User: The target is a DUF4440 domain-containing protein from Actinacidiphila: MGMDQVALEAALHDAEQRLQAAVRAGDAQELDRLLDDRVIYTGPDGSTMTKEEDLGAHRSRALAVEVFDQQDLHVTVVDSTGITRVLARLEGTAGGHPFKARLRYTRTWIHADGSWRVLAAHASAVPDLG

The starting binder is a nanobody, numbered sequentially along its chain: QVQLVESGGGSAQPGGSLRLSCAVSGSLLNLSAIGWFRQAPGKQRELVARIRKKSGIINYADSVKGRFTISRDNGWNTVYLQSNSLKPEDSAVYYCNVKLFYGSISIGFDYWGQGTQVTVSS

How does it sit?

Expert: All structures here are computed, and every effect on binding comes from a calculated assessment of the interface, not an experiment.

CDR3 makes most of the contacts. Its F101 lies across the target's Y41–G43 and S47–M49, while Y102 rests against target A57, A62, L63 and A94. Binder S104 hydrogen-bonds to target D54 and H58, and binder I105 and I107 meet a hydrophobic patch around target F99. CDR1 and CDR2 add a few contacts, including a salt bridge from K54 to target E53.

User: What do S106→G and G108→L in CDR3 do?

Expert: They give a predicted gain and enter the working design. Position 106 only grazes the target either way, but L108 rests on target P44 and D45, where glycine had no stable contact. Binder Q1 and V2 also reach target G96 and G95. Covering the proline with leucine plausibly helps, though neither substitution is tested alone.

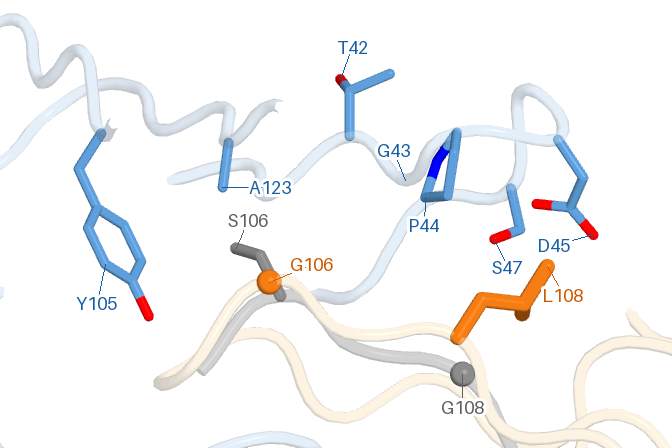
S106→G and G108→L near target P44, D45 and Y105, with old side chains gray, new ones orange and target residues blue. Throughout, dashed lines are the polar contacts of just the one model drawn; the discussion ignores those that don't recur across predictions.

User: And K99→R, G103→Y, S104→Y and F109→T, all in CDR3?

Expert: The predicted loss is large, so they are dropped. No reliable pose emerges, leaving no new contacts to read. Two tyrosines may crowd the space near target D54 and H58, where S104 makes its hydrogen bonds.

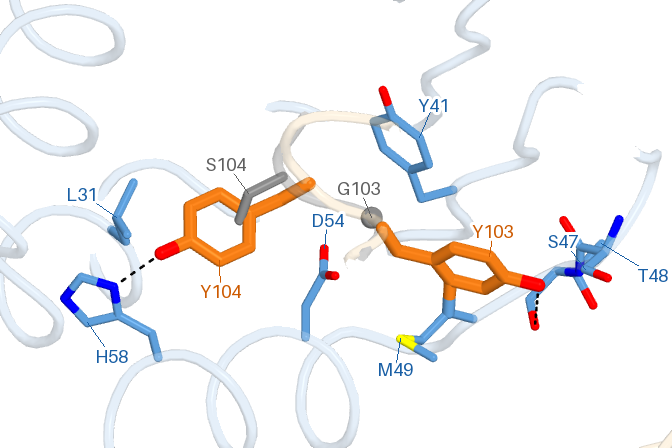
S104→Y and G103→Y near target Y41, D54 and H58.

User: What about L29→V in CDR1, R52→N in CDR2, and Y102→W and Y111→R in CDR3?

Expert: This is a much poorer predicted binder, and the working design stands. V29 loses target G56, and N52 cannot keep arginine's salt bridge to target D45. W102 gives up target A62 and G95, while R111 still reaches target H97 but loses the hydrogen bond to A94's backbone. Any of these could contribute.

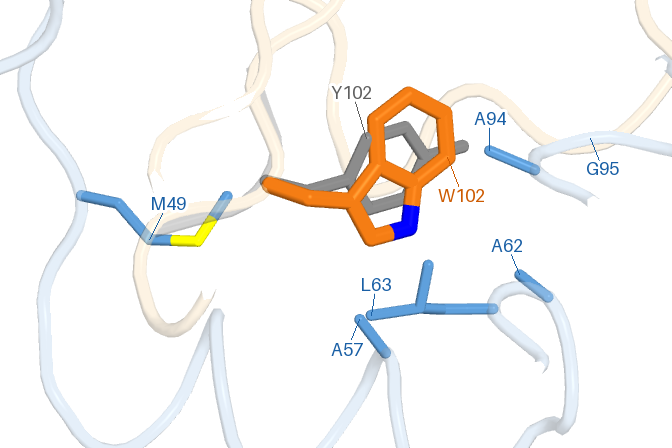
Y102→W near target A57, A62, L63 and A94.

User: Suppose two CDR3 side chains shrink, with S104→G and F109→A?

Expert: That brings a predicted loss and is not kept. G104 retains the backbone hydrogen bond to target D54, but loses the hydroxyl's bonds to D54 and H58 and the contact with V23. A109 no longer reaches target A94 and F99. Both removals probably leave useful surface uncovered.

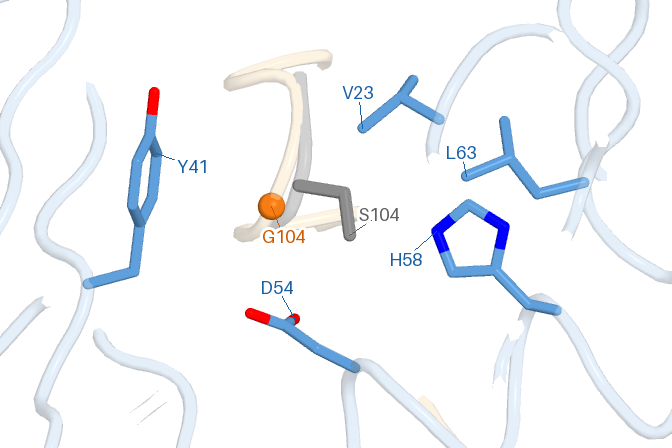
S104→G near target V23, D54 and H58.

User: How do S32→T, K54→R, F101→W and I107→N fare, spread over all three loops?

Expert: They make a poorer predicted binder and are set aside. T32 and W101 add hydrogen bonds to target S47, and R54 keeps lysine's contacts. However, N107 leaves target F99 and L103 for A101, and binder R52 loses its salt bridge. A polar amide may suit that hydrophobic patch poorly.

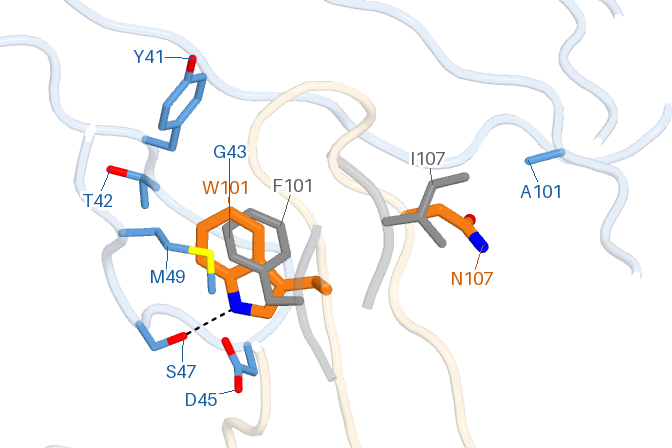
F101→W and I107→N near target Y41, S47, M49 and A101.

User: What happens with S27→L and S32→L in CDR1?

Expert: Predicted binding is essentially unchanged, so the working design keeps both serines. L27 settles against target A62, while L32 exchanges a hydrogen bond to target D45 for contact with S47. The added packing may simply offset the lost bond.

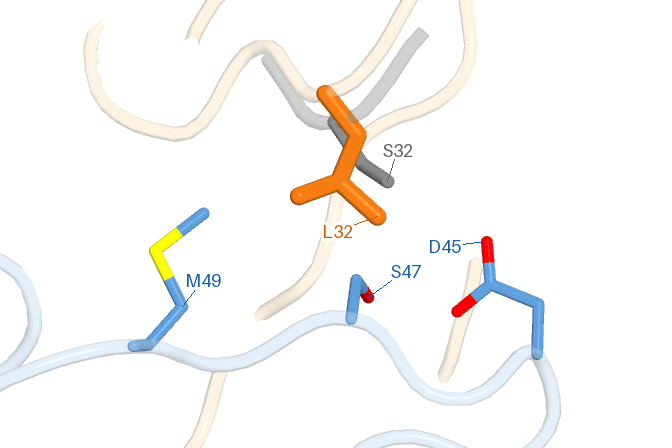
S32→L near target D45, S47 and M49.

User: And L100→E, Y102→F, G106→S and L108→G in CDR3?

Expert: A large predicted loss rules this step out. Position 100 has no lasting target contact before or after, and F102 keeps tyrosine's packing, though not its hydrogen bond to target G95. The other two substitutions undo the first step, uncovering target P44 and D45. That reversal is a plausible cause, but E100's new charge could also matter.

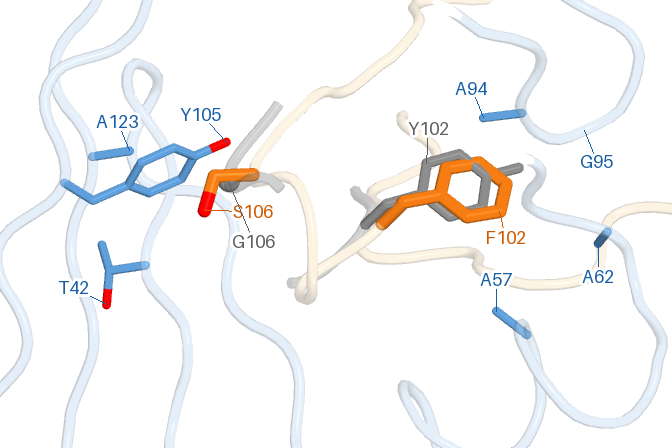
Y102→F and G106→S near target A57, A94, G95 and Y105.

User: What of N30→G in CDR1 with I105→V in CDR3?

Expert: The result is a better predicted binder, which becomes the working design. N30 only skims the target, and glycine touches even less. V105 keeps target L63 and L90 and the backbone hydrogen bond to target Y105, but loses target F99. The contacts do not readily explain the gain.

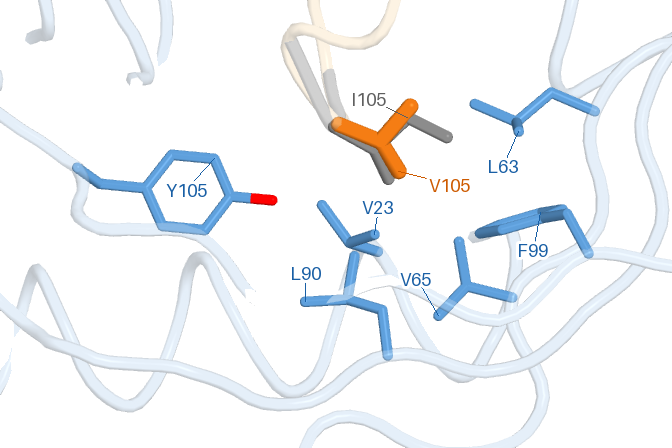
I105→V near target L63, L90, F99 and Y105.

User: What follows from I34→V in CDR1, plus K99→R, Y102→F and F109→V in CDR3?

Expert: There is a predicted gain, and all four carry forward. R99 forms a salt bridge with target D45, which lysine was only brushing, perhaps because arginine reaches further. F102 adds packing on target G95, and V109 keeps target A94 while trading F99 for H97. Position 34 stays off the interface. Three of these positions received, or two of these exact substitutions appeared in, earlier losing combinations, so a combined result cannot judge each member.

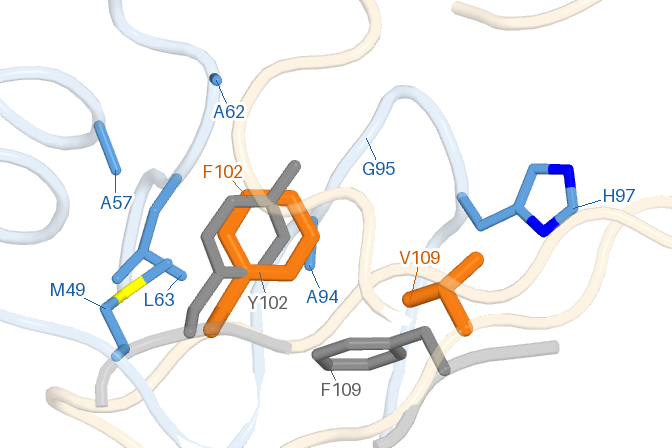
Y102→F and F109→V near target A57, A94, G95 and H97.

User: How about L29→I, S104→K, D110→R and Y111→W?

Expert: The outcome is a large predicted loss, and none is retained. In CDR1, I29 shifts from target G56 toward A62. In CDR3, K104 reaches target L31 but loses serine's side-chain bond to D54, despite its complementary charge. W111 loses the hydrogen bond to target G95's backbone, and R110 makes no stable contact. The missing hydroxyls may matter.

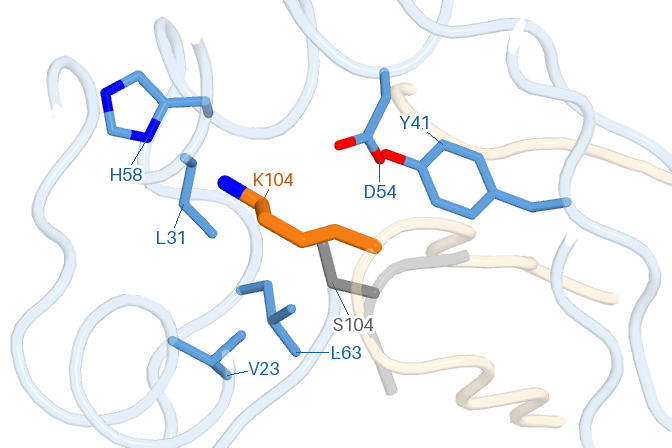
S104→K near target V23, L31, D54 and H58.

User: And L29→F, F102→L, G103→D and Y111→H?

Expert: This variant is a far poorer predicted binder and is discarded. Its pose is too uncertain to assign contacts. G103 sits close to target Y41, M49 and D54, so aspartate there could bring both crowding and charge repulsion, though that is only an inference.

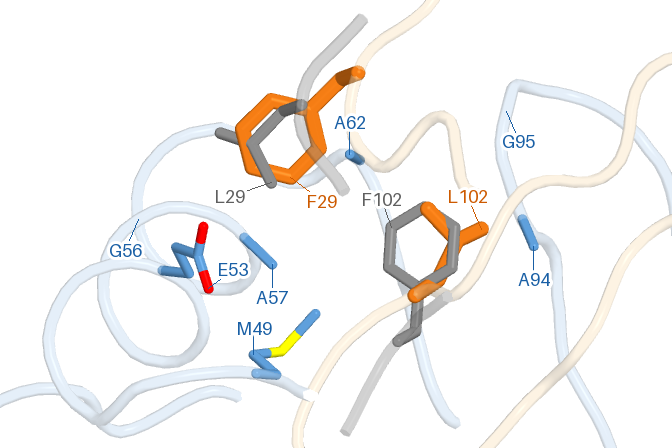
F102→L and L29→F near target G56, A57, A62 and A94.

User: What do S32→R, R99→K, F101→L and G103→V do?

Expert: They cause a large predicted loss, leaving the working design as it is. R32 loses the hydrogen bond to target S47, and K99 the salt bridge to D45. L101 gives up nearly all of phenylalanine's broad contact with the target's strands. V103 presses on target Y41 and M49, and the whole pose shifts. A smaller anchor beside a bulkier neighbour may unseat CDR3.

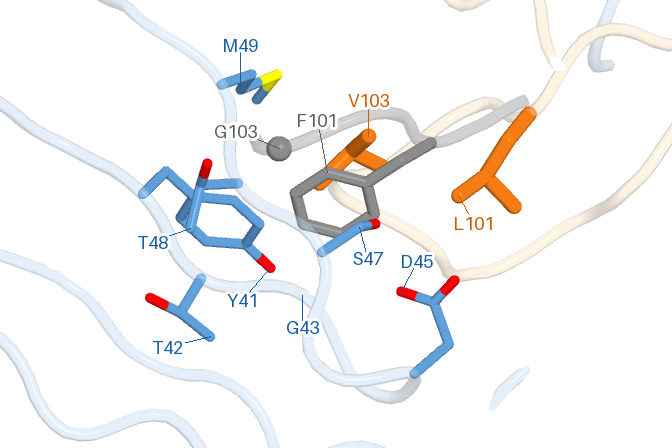
F101→L and G103→V near target Y41, S47 and M49.

User: What about two aromatics, L29→F and I107→F?

Expert: The pair gives a predicted loss and is not adopted. F29 keeps target G56 and A57 and adds A62, while F107 keeps target F99 and adds A101. The contacts alone do not account for this, but they show that touching more residues need not mean a better fit.

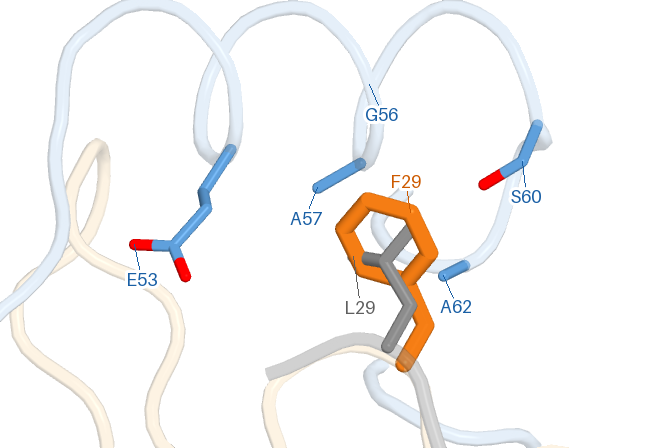
L29→F near target G56, A57 and A62.

User: And S32→A with D110→G?

Expert: These make a much poorer predicted binder, so both are dropped. A32 cannot hydrogen-bond to target S47, and G110 loses only a faint contact with target H97. Binder L29, F102 and V109 each lose a contact too. Since leucine at 32 was tolerated earlier, glycine loosening CDR3 is a reasonable, unproven explanation.

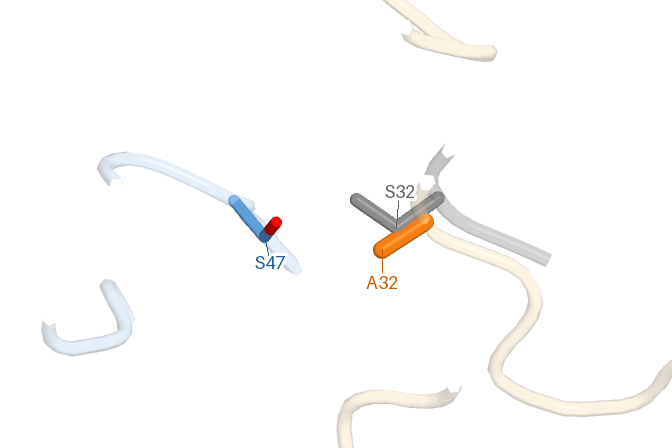
S32→A beside target S47.

User: How do L29→M, S104→W, I107→Q and D110→Q turn out?

Expert: The predicted loss is large, and the working design stays. M29 adds target A62, Q107 adds target A94, and Q110 has no stable contact. W104 lies against target V23, Y41 and D54 but forfeits the hydrogen bonds to D54 and H58. Binder F101 also loses target Y41 and T42, suggesting that the bulky ring displaces the loop.

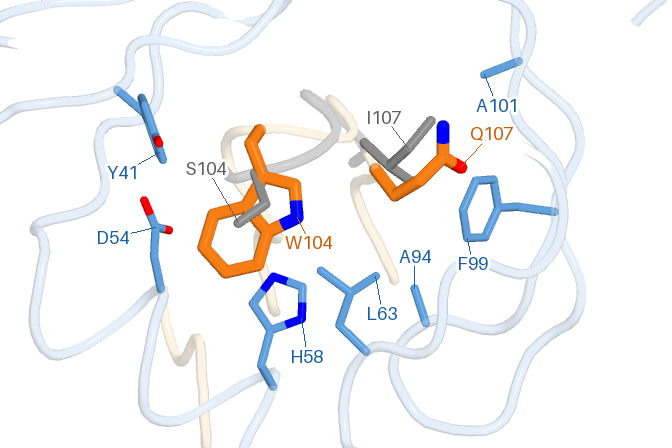
S104→W and I107→Q near target Y41, D54, H58 and F99.

User: What about L29→S and S104→T?

Expert: Together they yield a poorer predicted binder and are not kept. S29 loses leucine's packing on target G56 and A57. T104 preserves the hydrogen bonds to target D54 and H58, but packs against H58 instead of V23. Either the lost CDR1 contact or the extra methyl could be responsible.

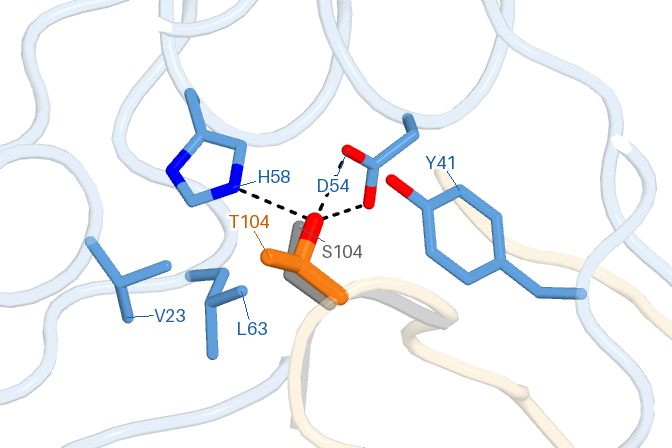
S104→T near target V23, D54 and H58.

User: Which design is best overall?

Expert: It is the one carrying N30→G, I34→V, K99→R, Y102→F, I105→V, S106→G, G108→L and F109→V, a far better predicted binder than the start, with a confidently modelled interface.

Its sequence is: QVQLVESGGGSAQPGGSLRLSCAVSGSLLGLSAVGWFRQAPGKQRELVARIRKKSGIINYADSVKGRFTISRDNGWNTVYLQSNSLKPEDSAVYYCNVRLFFGSVGILVDYWGQGTQVTVSS

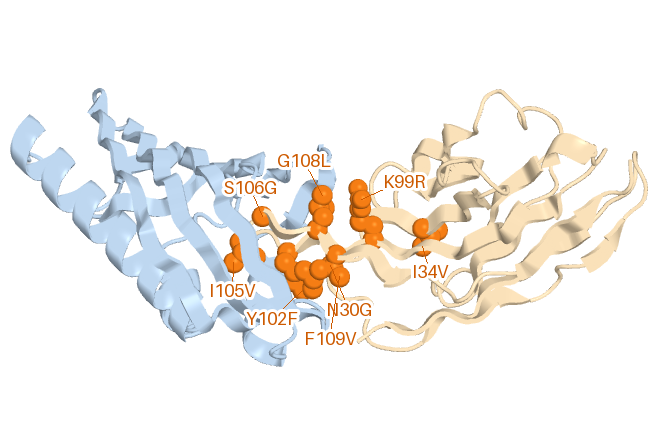
The final complex, with the target pale blue, the binder pale orange and side chains that differ from the start as orange spheres.

User: What does this target want from a binder?

Expert: The predictions favor a largely hydrophobic CDR3, though every step combines substitutions, so individual preferences remain inferences. Phenylalanine at 101 covers the target's strands, and another at 102 covers target A57, L63 and A94. Aliphatic side chains suit the rest: V105 on target L63 and L90, I107 on F99, L108 on P44, V109 on A94 and H97, and CDR1's L29 on G56 and A57.

The favored polar contacts are binder S104 with target D54 and H58, R99 with target D45, K54 with target E53, and Y111 with the target backbone near G95.

The predictions argue against bulk at binder positions 103 and 104, a smaller side chain at 101, and polar amides at 107. They also favor leaving L29, D110 and Y111 alone, since every variant replacing them is a poorer predicted binder, even though D110 scarcely touches the target.